User: The target is an RNA polymerase sigma factor 70 region 4 type 2 domain-containing protein from Arcobacteraceae.

Target sequence: MNFTNSIQKHITKLVGTLKSEEELQEVLKRKFTRKEYKTFIAFEEGKSIDEIKSIVRDDEETIQKHYQTAIKKLNQELFKRELIALSFE

Starting antibody Fv, heavy (HC) and light (LC) chains each numbered sequentially: VH: QVQLVQSGAEVKKPGASVKVSCKGSGYLFFTENIHWVRQAPGQRLEWIGEILVILRTAKYNQKFKGRVTLTVDISASTAYMELSSLRSEDTAVYYCARPPYQYETYGELGIWGQGTLVTVSS VL: DVVMTQSPLSLPVTPGEPASISCRSSQSLLNSNGKTYLNWYLQKPGQSPQLLIYGVSNRASGVPDRFSGSGSGTDFTLKISRVEAEDVGVYYCMQAGQLPSTFGQGTKVEIK

The two are predicted to dock like this:
């Protein structure tokens, strides 16, 4: 899983440099619900819908909503602030 | 500004097919599903179906199943509705619509395209 | 399909007076998740529908507070406390809890 690439491709406007991979994972775990996090990871890893249904224990439509919600959260300004590294340290 | 912009009016003969496009702008297109609704002259609104944009699968009103196909091209930010075996009663304004930008919904449709008139006449 | 029935179908009003529109469903719109999937739209002449009320009583963004929704189960009401000239058009209720989503016949509100 490459958190930097997966996050960058879903953000429409980003100012600044993303945190480290470990820090990004920690932010996602804290800010996403458990199901949103599992769903986001599974989609970004290219798992099949059947695999995602087994991992998250929800139907196809609900899984899509989890993923859509995760991406909407990534585009919130307060959420983006949590993702950005301090420029000069 | 979130917008849905549809293709222009169409005149078709019975038995033909029509494909209406719906281009989204001002948002990440795959974050909301697209619904299709029609309105025949002087009639109520009628729900046709919904395309689940990420999964690229559709839910149809059973009334139209077998004649309607909903598709999406995410890279073009465009949804399509194709209606085949056209009849005179298919003459209507066809709308695409999406939910407002919210986490929880009541199936409400907050953003609507301008509508596409499809006229079916011999 | 869930049948949605509106009354009246035509509602001539005098500006400044209240208006009330009834919507009834053929079955309860209360879902097992506790939500009631009833929405209201206004279609002004020559325009696409616009969302007024969602989830029975929640005003959509930008909708004036003269519009209010109420009801439960199978009986719902849209009220306009003081009708203005810009409120003319056809009002539709919609259920979205059961596939296919279905709309009422519409109530045409016009100035008399």
């Amino acid at each position: 899983m490459n958190f930097t690439n997966s996050i960058q491709k879903h953000i429409t406007k980003l100012v600044g440099t993303l945190k480290s991979e470990e820090e990004l994972q920690e932010v996602l775990k804290r800010k996403f619900t458990r199901k949103e996090y599992k769903t986001f990871i599974a989609f970004e890893e290219g798992k099949s819908i059947d695999e995602i249904k087994s991992i998250v224990r929800d139907d196809e439509e609900t899984i899509q909503k989890h993923y859509q919600t995760a991406i909407k959260k990534l585009n919130q300004e307060l959420f983006k602030r949590e993702l950005i590294a301090l420029s000069f340290e | 500004q979130v917008q849905l912009v549809q293709s222009g009016a169409e005149v078709k003969k019975p038995g033909a097919s029509v494909k209406v496009s719906c281009k989204g702008s001002g948002y990440l297109f795959f974050t909301e599903n697209i619904h299709w609704v029609r309105q025949a002259p002087g009639q109520r609104l009628e729900w046709i179906g919904e395309i689940l944009v990420i999964l690229r699968t559709a839910k149809y009103n059973q009334k139209f199943k077998g004649r309607v196909t909903l598709t999406v091209d995410i890279s073009a930010s465009t949804a399509y509705m194709e209606l085949s075996s056209l009849r005179s009663e298919d003459t209507a304004v066809y709308y695409c619509a999406r939910p407002p930008y919210q986490y929880e919904t009541y199936g409400e449709l907050g953003i609507w395209g301008q509508g596409t008139l499809v006229t079916v006449s011999s | 399909d869930v049948v949605m029935t509106q009354s009246p179908l035509s509602l001539p009003v005098t500006p400044g007076e209240p208006a009330s529109i009834s919507c009834r469903s053929s079955q309860s719109l209360l879902n097992s998740n506790g939500k009631t999937y009833l929405n209201w739209y206004l279609q002004k002449p020559g325009q696409s529908p616009q969302l007024l009320i969602y989830g029975v009583s929640n005003r959509a963004s930008g909708v004036p507070d003269r519009f209010s929704g109420s009801g439960s189960g199978t009986d719902f009401t849209l009220k306009i406390s003081r009708v203005e000239a810009e409120d003319v058009g056809v009002y539709y209720c919609m259920q979205a809890g059961q596939l296919p989503s279905t709309f009422g016949q519409g109530t045409k509100v016009e100035i008399k």

Advisor: All structures and binding effects here are predicted, and none is measured.

User: What does the first trial, HC I54→K, do?

Advisor: HC I54, in CDR-H2, rests against target F43, Q64, Y67 and Q68, with a backbone hydrogen bond to Q64. The lysine variant is predicted to bind far worse than the start, which remains the incumbent. The model cannot place it reliably, perhaps because a charge is costly to bury beside aromatic rings.

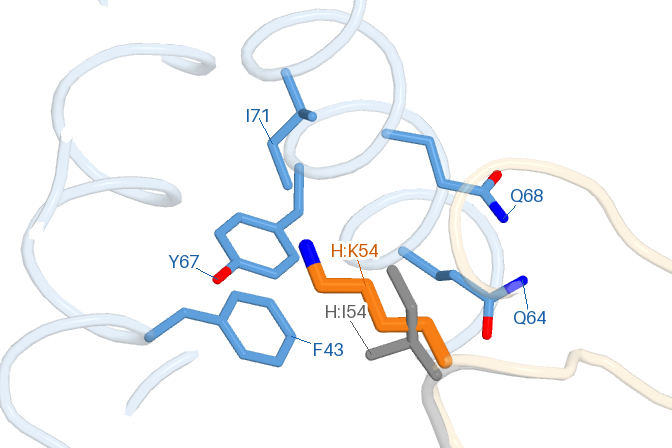
HC I54→K is overlaid on the earlier pose, with the old side chain gray, the new one orange, and target F43, Q64, Y67 and Q68 blue. In every panel, a dashed line is a polar contact in that particular model; the discussion ignores those that don't recur across predictions.

User: And next door, HC L55→R?

Advisor: HC L55 touches target I49, E60 and Q64, and its backbone also bonds to Q64. Arginine scores far below the incumbent, with no dependable pose. Any attraction to target E60 apparently fails to make up for losing a compact nonpolar side chain.

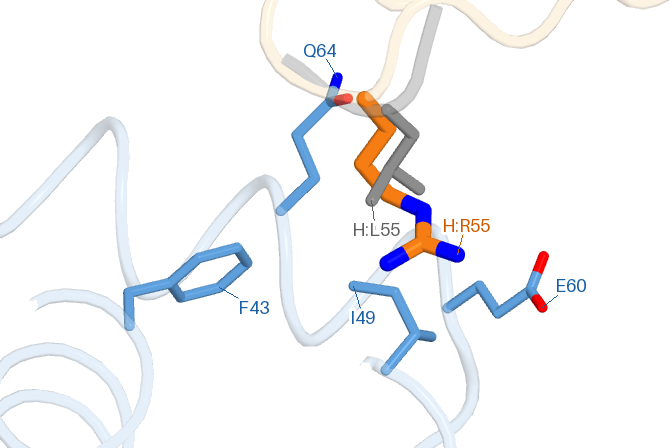
HC L55→R is overlaid on the earlier pose near target F43, I49, E60 and Q64.

User: What about HC L55→Y?

Advisor: This replaces the same leucine against target I49, E60 and Q64, and it ranks far worse. Its placement is uncertain. Since tyrosine is uncharged, size may be the problem it shares with arginine.

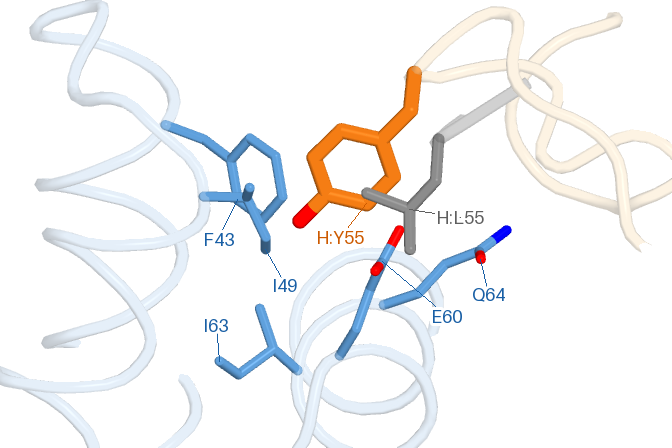
HC L55→Y is shown with target F43, I49, E60, I63 and Q64.

User: How does HC I54→Y fare?

Advisor: The isoleucine lying against target F43 and Y67 gives way to a ring. The variant is expected to be a weaker binder, though the drop is smaller than with lysine. No trustworthy pose emerges, but tyrosine may preserve some nonpolar character while fitting poorly.

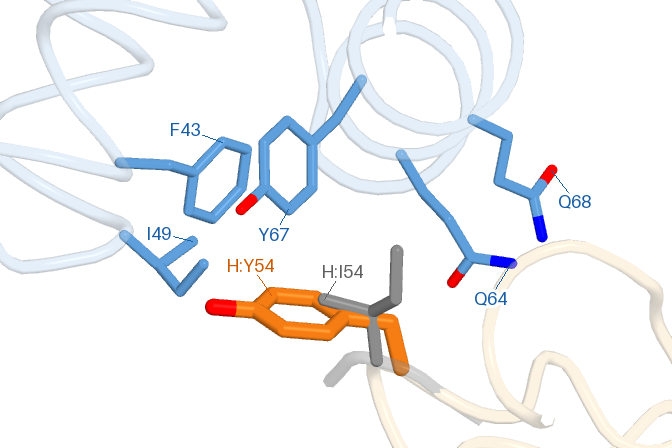
HC I54→Y appears among target F43, I49, Q64, Y67 and Q68.

User: What happens with HC T31→H, in CDR-H1?

Advisor: HC T31 sits against I71 and K72 on a target helix. With histidine, the design is less likely to bind, by the model. Its contacts are unresolved, though the ring plausibly needs more room than threonine has.

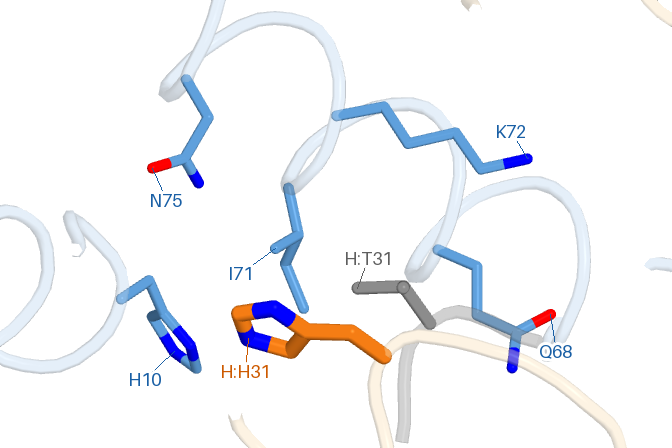
HC T31→H is shown near target H10, Q68, I71, K72 and N75.

User: And HC Q102→M, in CDR-H3?

Advisor: HC Q102 hydrogen-bonds through its backbone to target K72. Methionine ranks better, and this variant becomes the incumbent. The new residue only grazes target K72, so the contacts do not explain the gain.

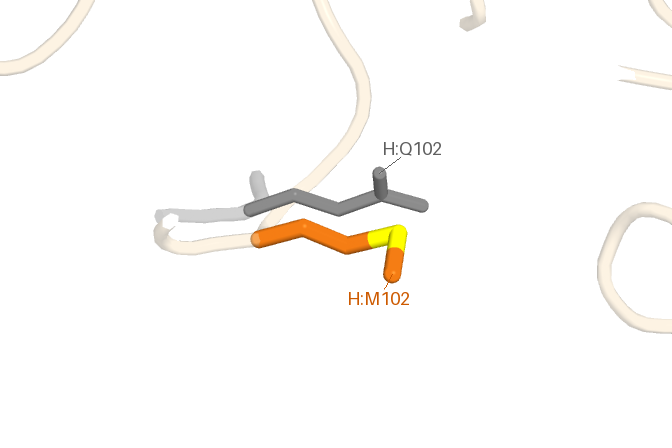
HC Q102→M is shown with no target residue close enough to draw.

User: With HC M102 carried forward, what does HC I54→S do?

Advisor: It removes the isoleucine that covers target F43, Q64, Y67 and Q68. Serine scores far below the incumbent, and the model settles on no clear arrangement. It is probably too small and polar for this patch, so avoiding bulk is not enough.

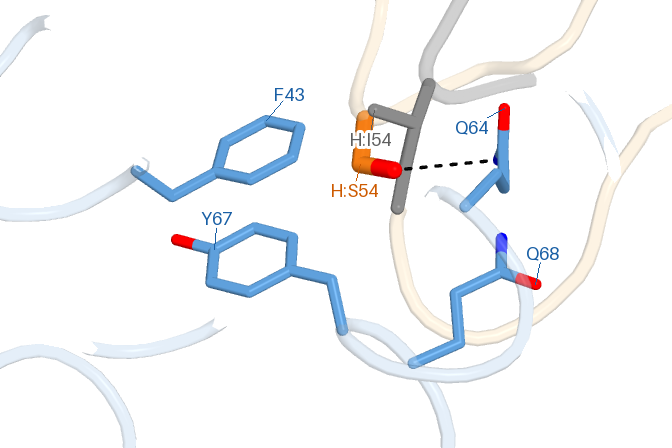
HC I54→S appears beside target F43, Q64, Y67 and Q68.

User: What about the pair HC T31→Q/N33→S?

Advisor: HC T31 contacts target I71 and K72, while HC N33 hydrogen-bonds to target Q64 and Q68. The pair is predicted to bind far worse and cannot be positioned with confidence. Glutamine may crowd the helix, or serine may fall short of its partners, but the trial cannot separate the two.

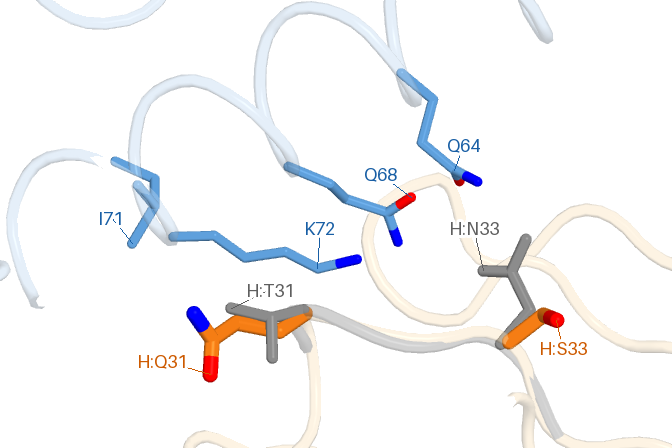
HC T31→Q/N33→S is overlaid on the earlier pose with target Q64, Q68, I71 and K72.

User: How does HC E32→L compare?

Advisor: HC E32, in CDR-H1, lies against target K72 and forms a salt bridge with it. The leucine variant is expected to be a much weaker binder than the incumbent. It has no reliable pose, and the likely cause is the loss of a negative partner for that lysine.

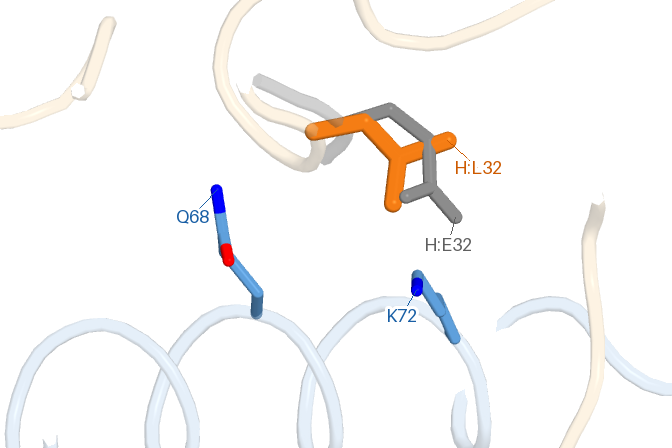
HC E32→L is overlaid on the earlier pose beside target Q68 and K72.

User: And HC E32→I/I34→R?

Advisor: HC E32 pairs with target K72, whereas HC I34 has no consistent target contact. This variant ranks far worse, with its binding geometry unresolved. Losing the salt bridge could be enough, although arginine at a usually inward-facing position might also disturb the antibody's fold.

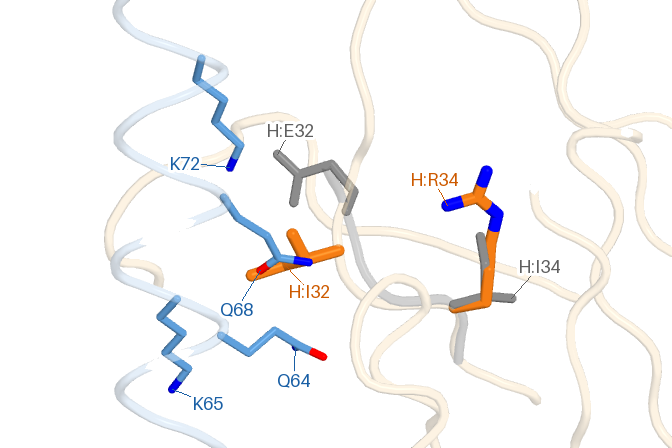
HC E32→I/I34→R is overlaid on the earlier pose near target Q64, K65, Q68 and K72.

User: What comes of HC I54→V/L55→V?

Advisor: Together the old residues cover target F43, I49, E60, Q64, Y67 and Q68. The double valine is predicted to bind better and becomes the incumbent, retaining HC M102. Both valines keep their predecessors' contacts. In addition, HC V53 gains a backbone hydrogen bond to target Q64, and HC T57 now touches and hydrogen-bonds to target E60. Shorter nonpolar side chains may let the loop settle closer, though this trial alone credits neither edit.

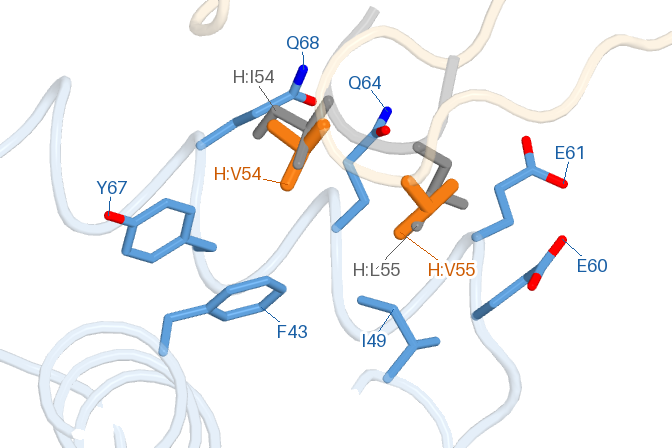
HC I54→V/L55→V is shown against target F43, I49, E60, Q64, Y67 and Q68.

User: On that background, what does HC T31→L do?

Advisor: In the incumbent, HC T31 leans on target I71. Leucine scores far below it. The new side chain still meets target I71, but HC T57 loses its packing against target E60. As with histidine, extra bulk may interfere with how the antibody seats itself.

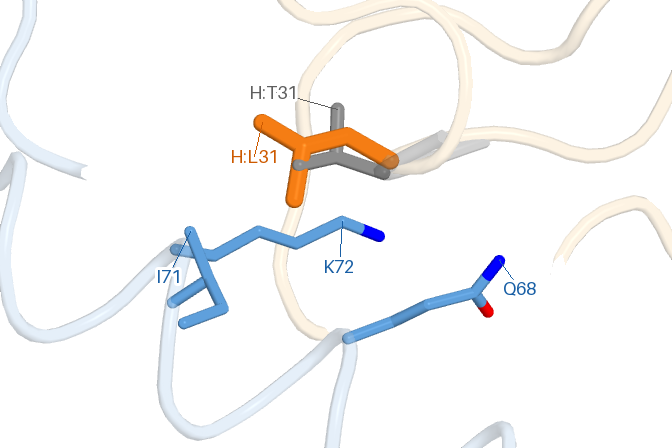
HC T31→L appears with target Q68, I71 and K72.

User: What if HC V55→L restores the leucine?

Advisor: HC V55 contacts target I49, E60 and Q64, with a backbone bond to Q64. The reversal is much less likely to bind, by the model, so valine stays. Leucine makes those same contacts, yet HC V53 loses its bond to target Q64, and HC T57 loses both its bond and its packing with target E60. This isolates position 55, where valine seems to help by letting its neighbours reach the target.

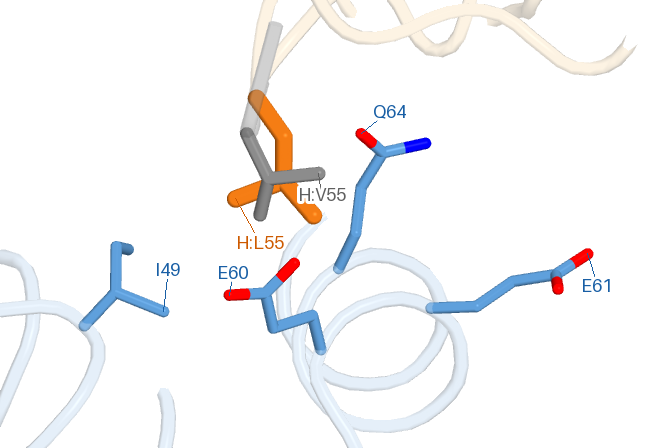
HC V55→L is shown beside target I49, E60, E61 and Q64.

User: How about HC E32→R?

Advisor: This replaces the glutamate salt-bridged to target K72. Arginine ranks far worse and yields no convincing pose. Repulsion from the lysine is plausible, but since neutral leucine also does poorly, the missing negative charge is the simpler explanation.

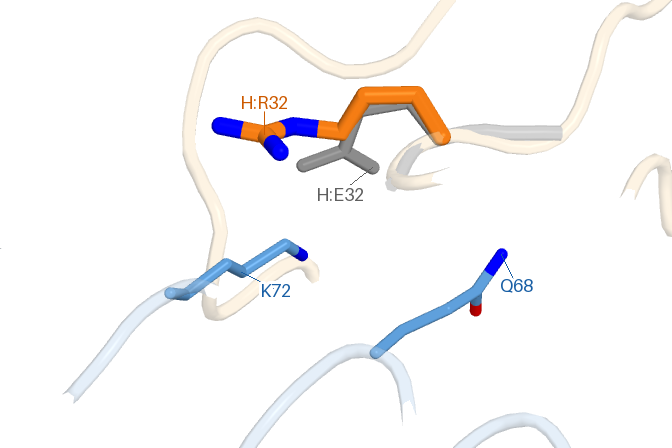
HC E32→R is overlaid on the earlier pose near target Q68 and K72.

User: What does HC T57→Q/M102→W give?

Advisor: HC T57 touches and hydrogen-bonds to target E60, and in this incumbent HC M102 has a backbone bond to target K72. The pair is predicted to bind far worse. Tryptophan keeps that bond and presses against the lysine, but glutamine scarcely reaches target E60, and the antibody shifts. HC V55 comes away from target E60, while HC Y103 loses its contact with target K73 and its bond to target Q76. Either larger side chain could be responsible.

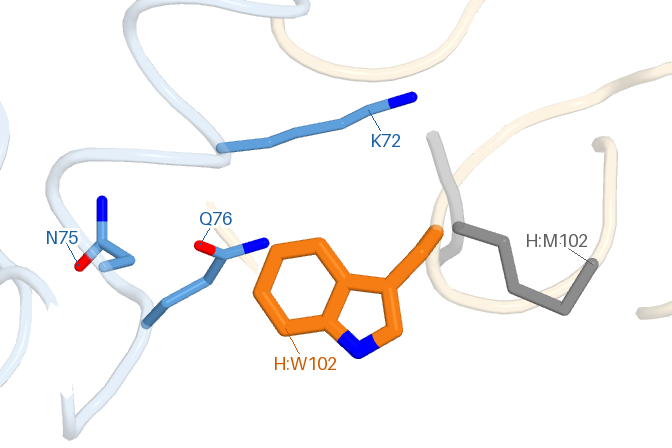
HC M102→W is shown with target K72, N75 and Q76.

User: And HC F30→Y?

Advisor: HC F30, in CDR-H1, lies against target H10, Y67 and I71, with a backbone bond to target Q68. Tyrosine scores above the incumbent and is kept. It retains these contacts except the one with target Y67, and adds a hydrogen bond to target H10. The hydroxyl probably supplies a polar partner for the histidine while the ring goes on packing.

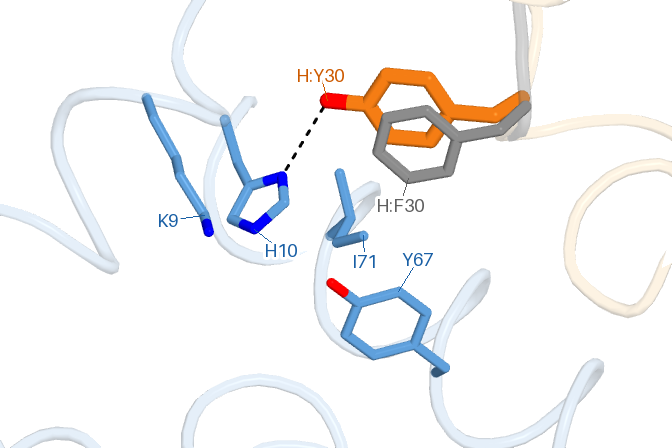
HC F30→Y appears among target K9, H10, Y67 and I71.

User: Which design is best overall?

Advisor: The one carrying HC F30→Y/I54→V/L55→V/Q102→M, with LC unchanged. It ranks far better than the start, and its interface is predicted with confidence.

Its sequence is: VH: QVQLVQSGAEVKKPGASVKVSCKGSGYLFYTENIHWVRQAPGQRLEWIGEILVVVRTAKYNQKFKGRVTLTVDISASTAYMELSSLRSEDTAVYYCARPPYMYETYGELGIWGQGTLVTVSS VL: DVVMTQSPLSLPVTPGEPASISCRSSQSLLNSNGKTYLNWYLQKPGQSPQLLIYGVSNRASGVPDRFSGSGSGTDFTLKISRVEAEDVGVYYCMQAGQLPSTFGQGTKVEIK

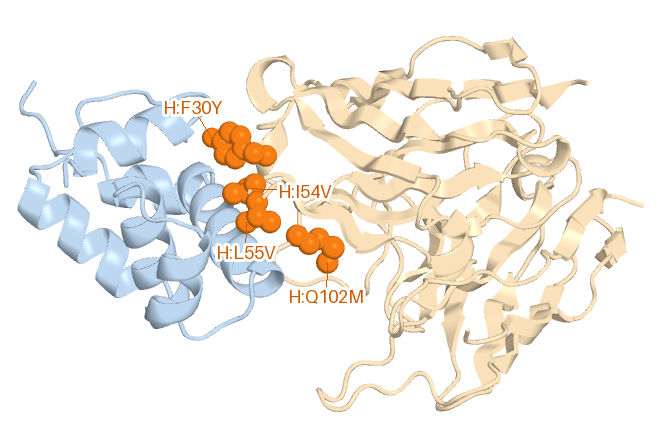
The whole final complex shows the target in pale blue and the binder in pale orange, with side chains that differ from the start as orange spheres.

User: What does this target want from a binder?

Advisor: The predictions favor a close fit of the three HC loops along the target stretch from E60 to Q76. At HC 54 and 55 they favor compact nonpolar side chains facing target F43, Y67 and I49. Valine at both does best, with direct evidence for HC 55, apparently because HC V53 and T57 can then bond to target Q64 and E60.

In CDR-H1 they favor tyrosine at HC 30 for target H10, a small threonine at HC 31 beside target I71, and glutamate at HC 32 for target K72. Methionine is preferred to glutamine at HC 102, for unclear reasons.

The modelled interface also uses HC N33 for bonds to target Q64 and Q68, HC K59 for a salt bridge to target E61, and HC Y101 and Y103 for packing around target K72, though no trial tests these individually.

The predictions argue against charged, aromatic or small polar residues at HC 54, larger side chains at HC 31 or 55, removing the negative charge at HC 32, and enlarging HC 57 and 102 together. A side chain can keep all its own contacts and still cost its neighbours theirs.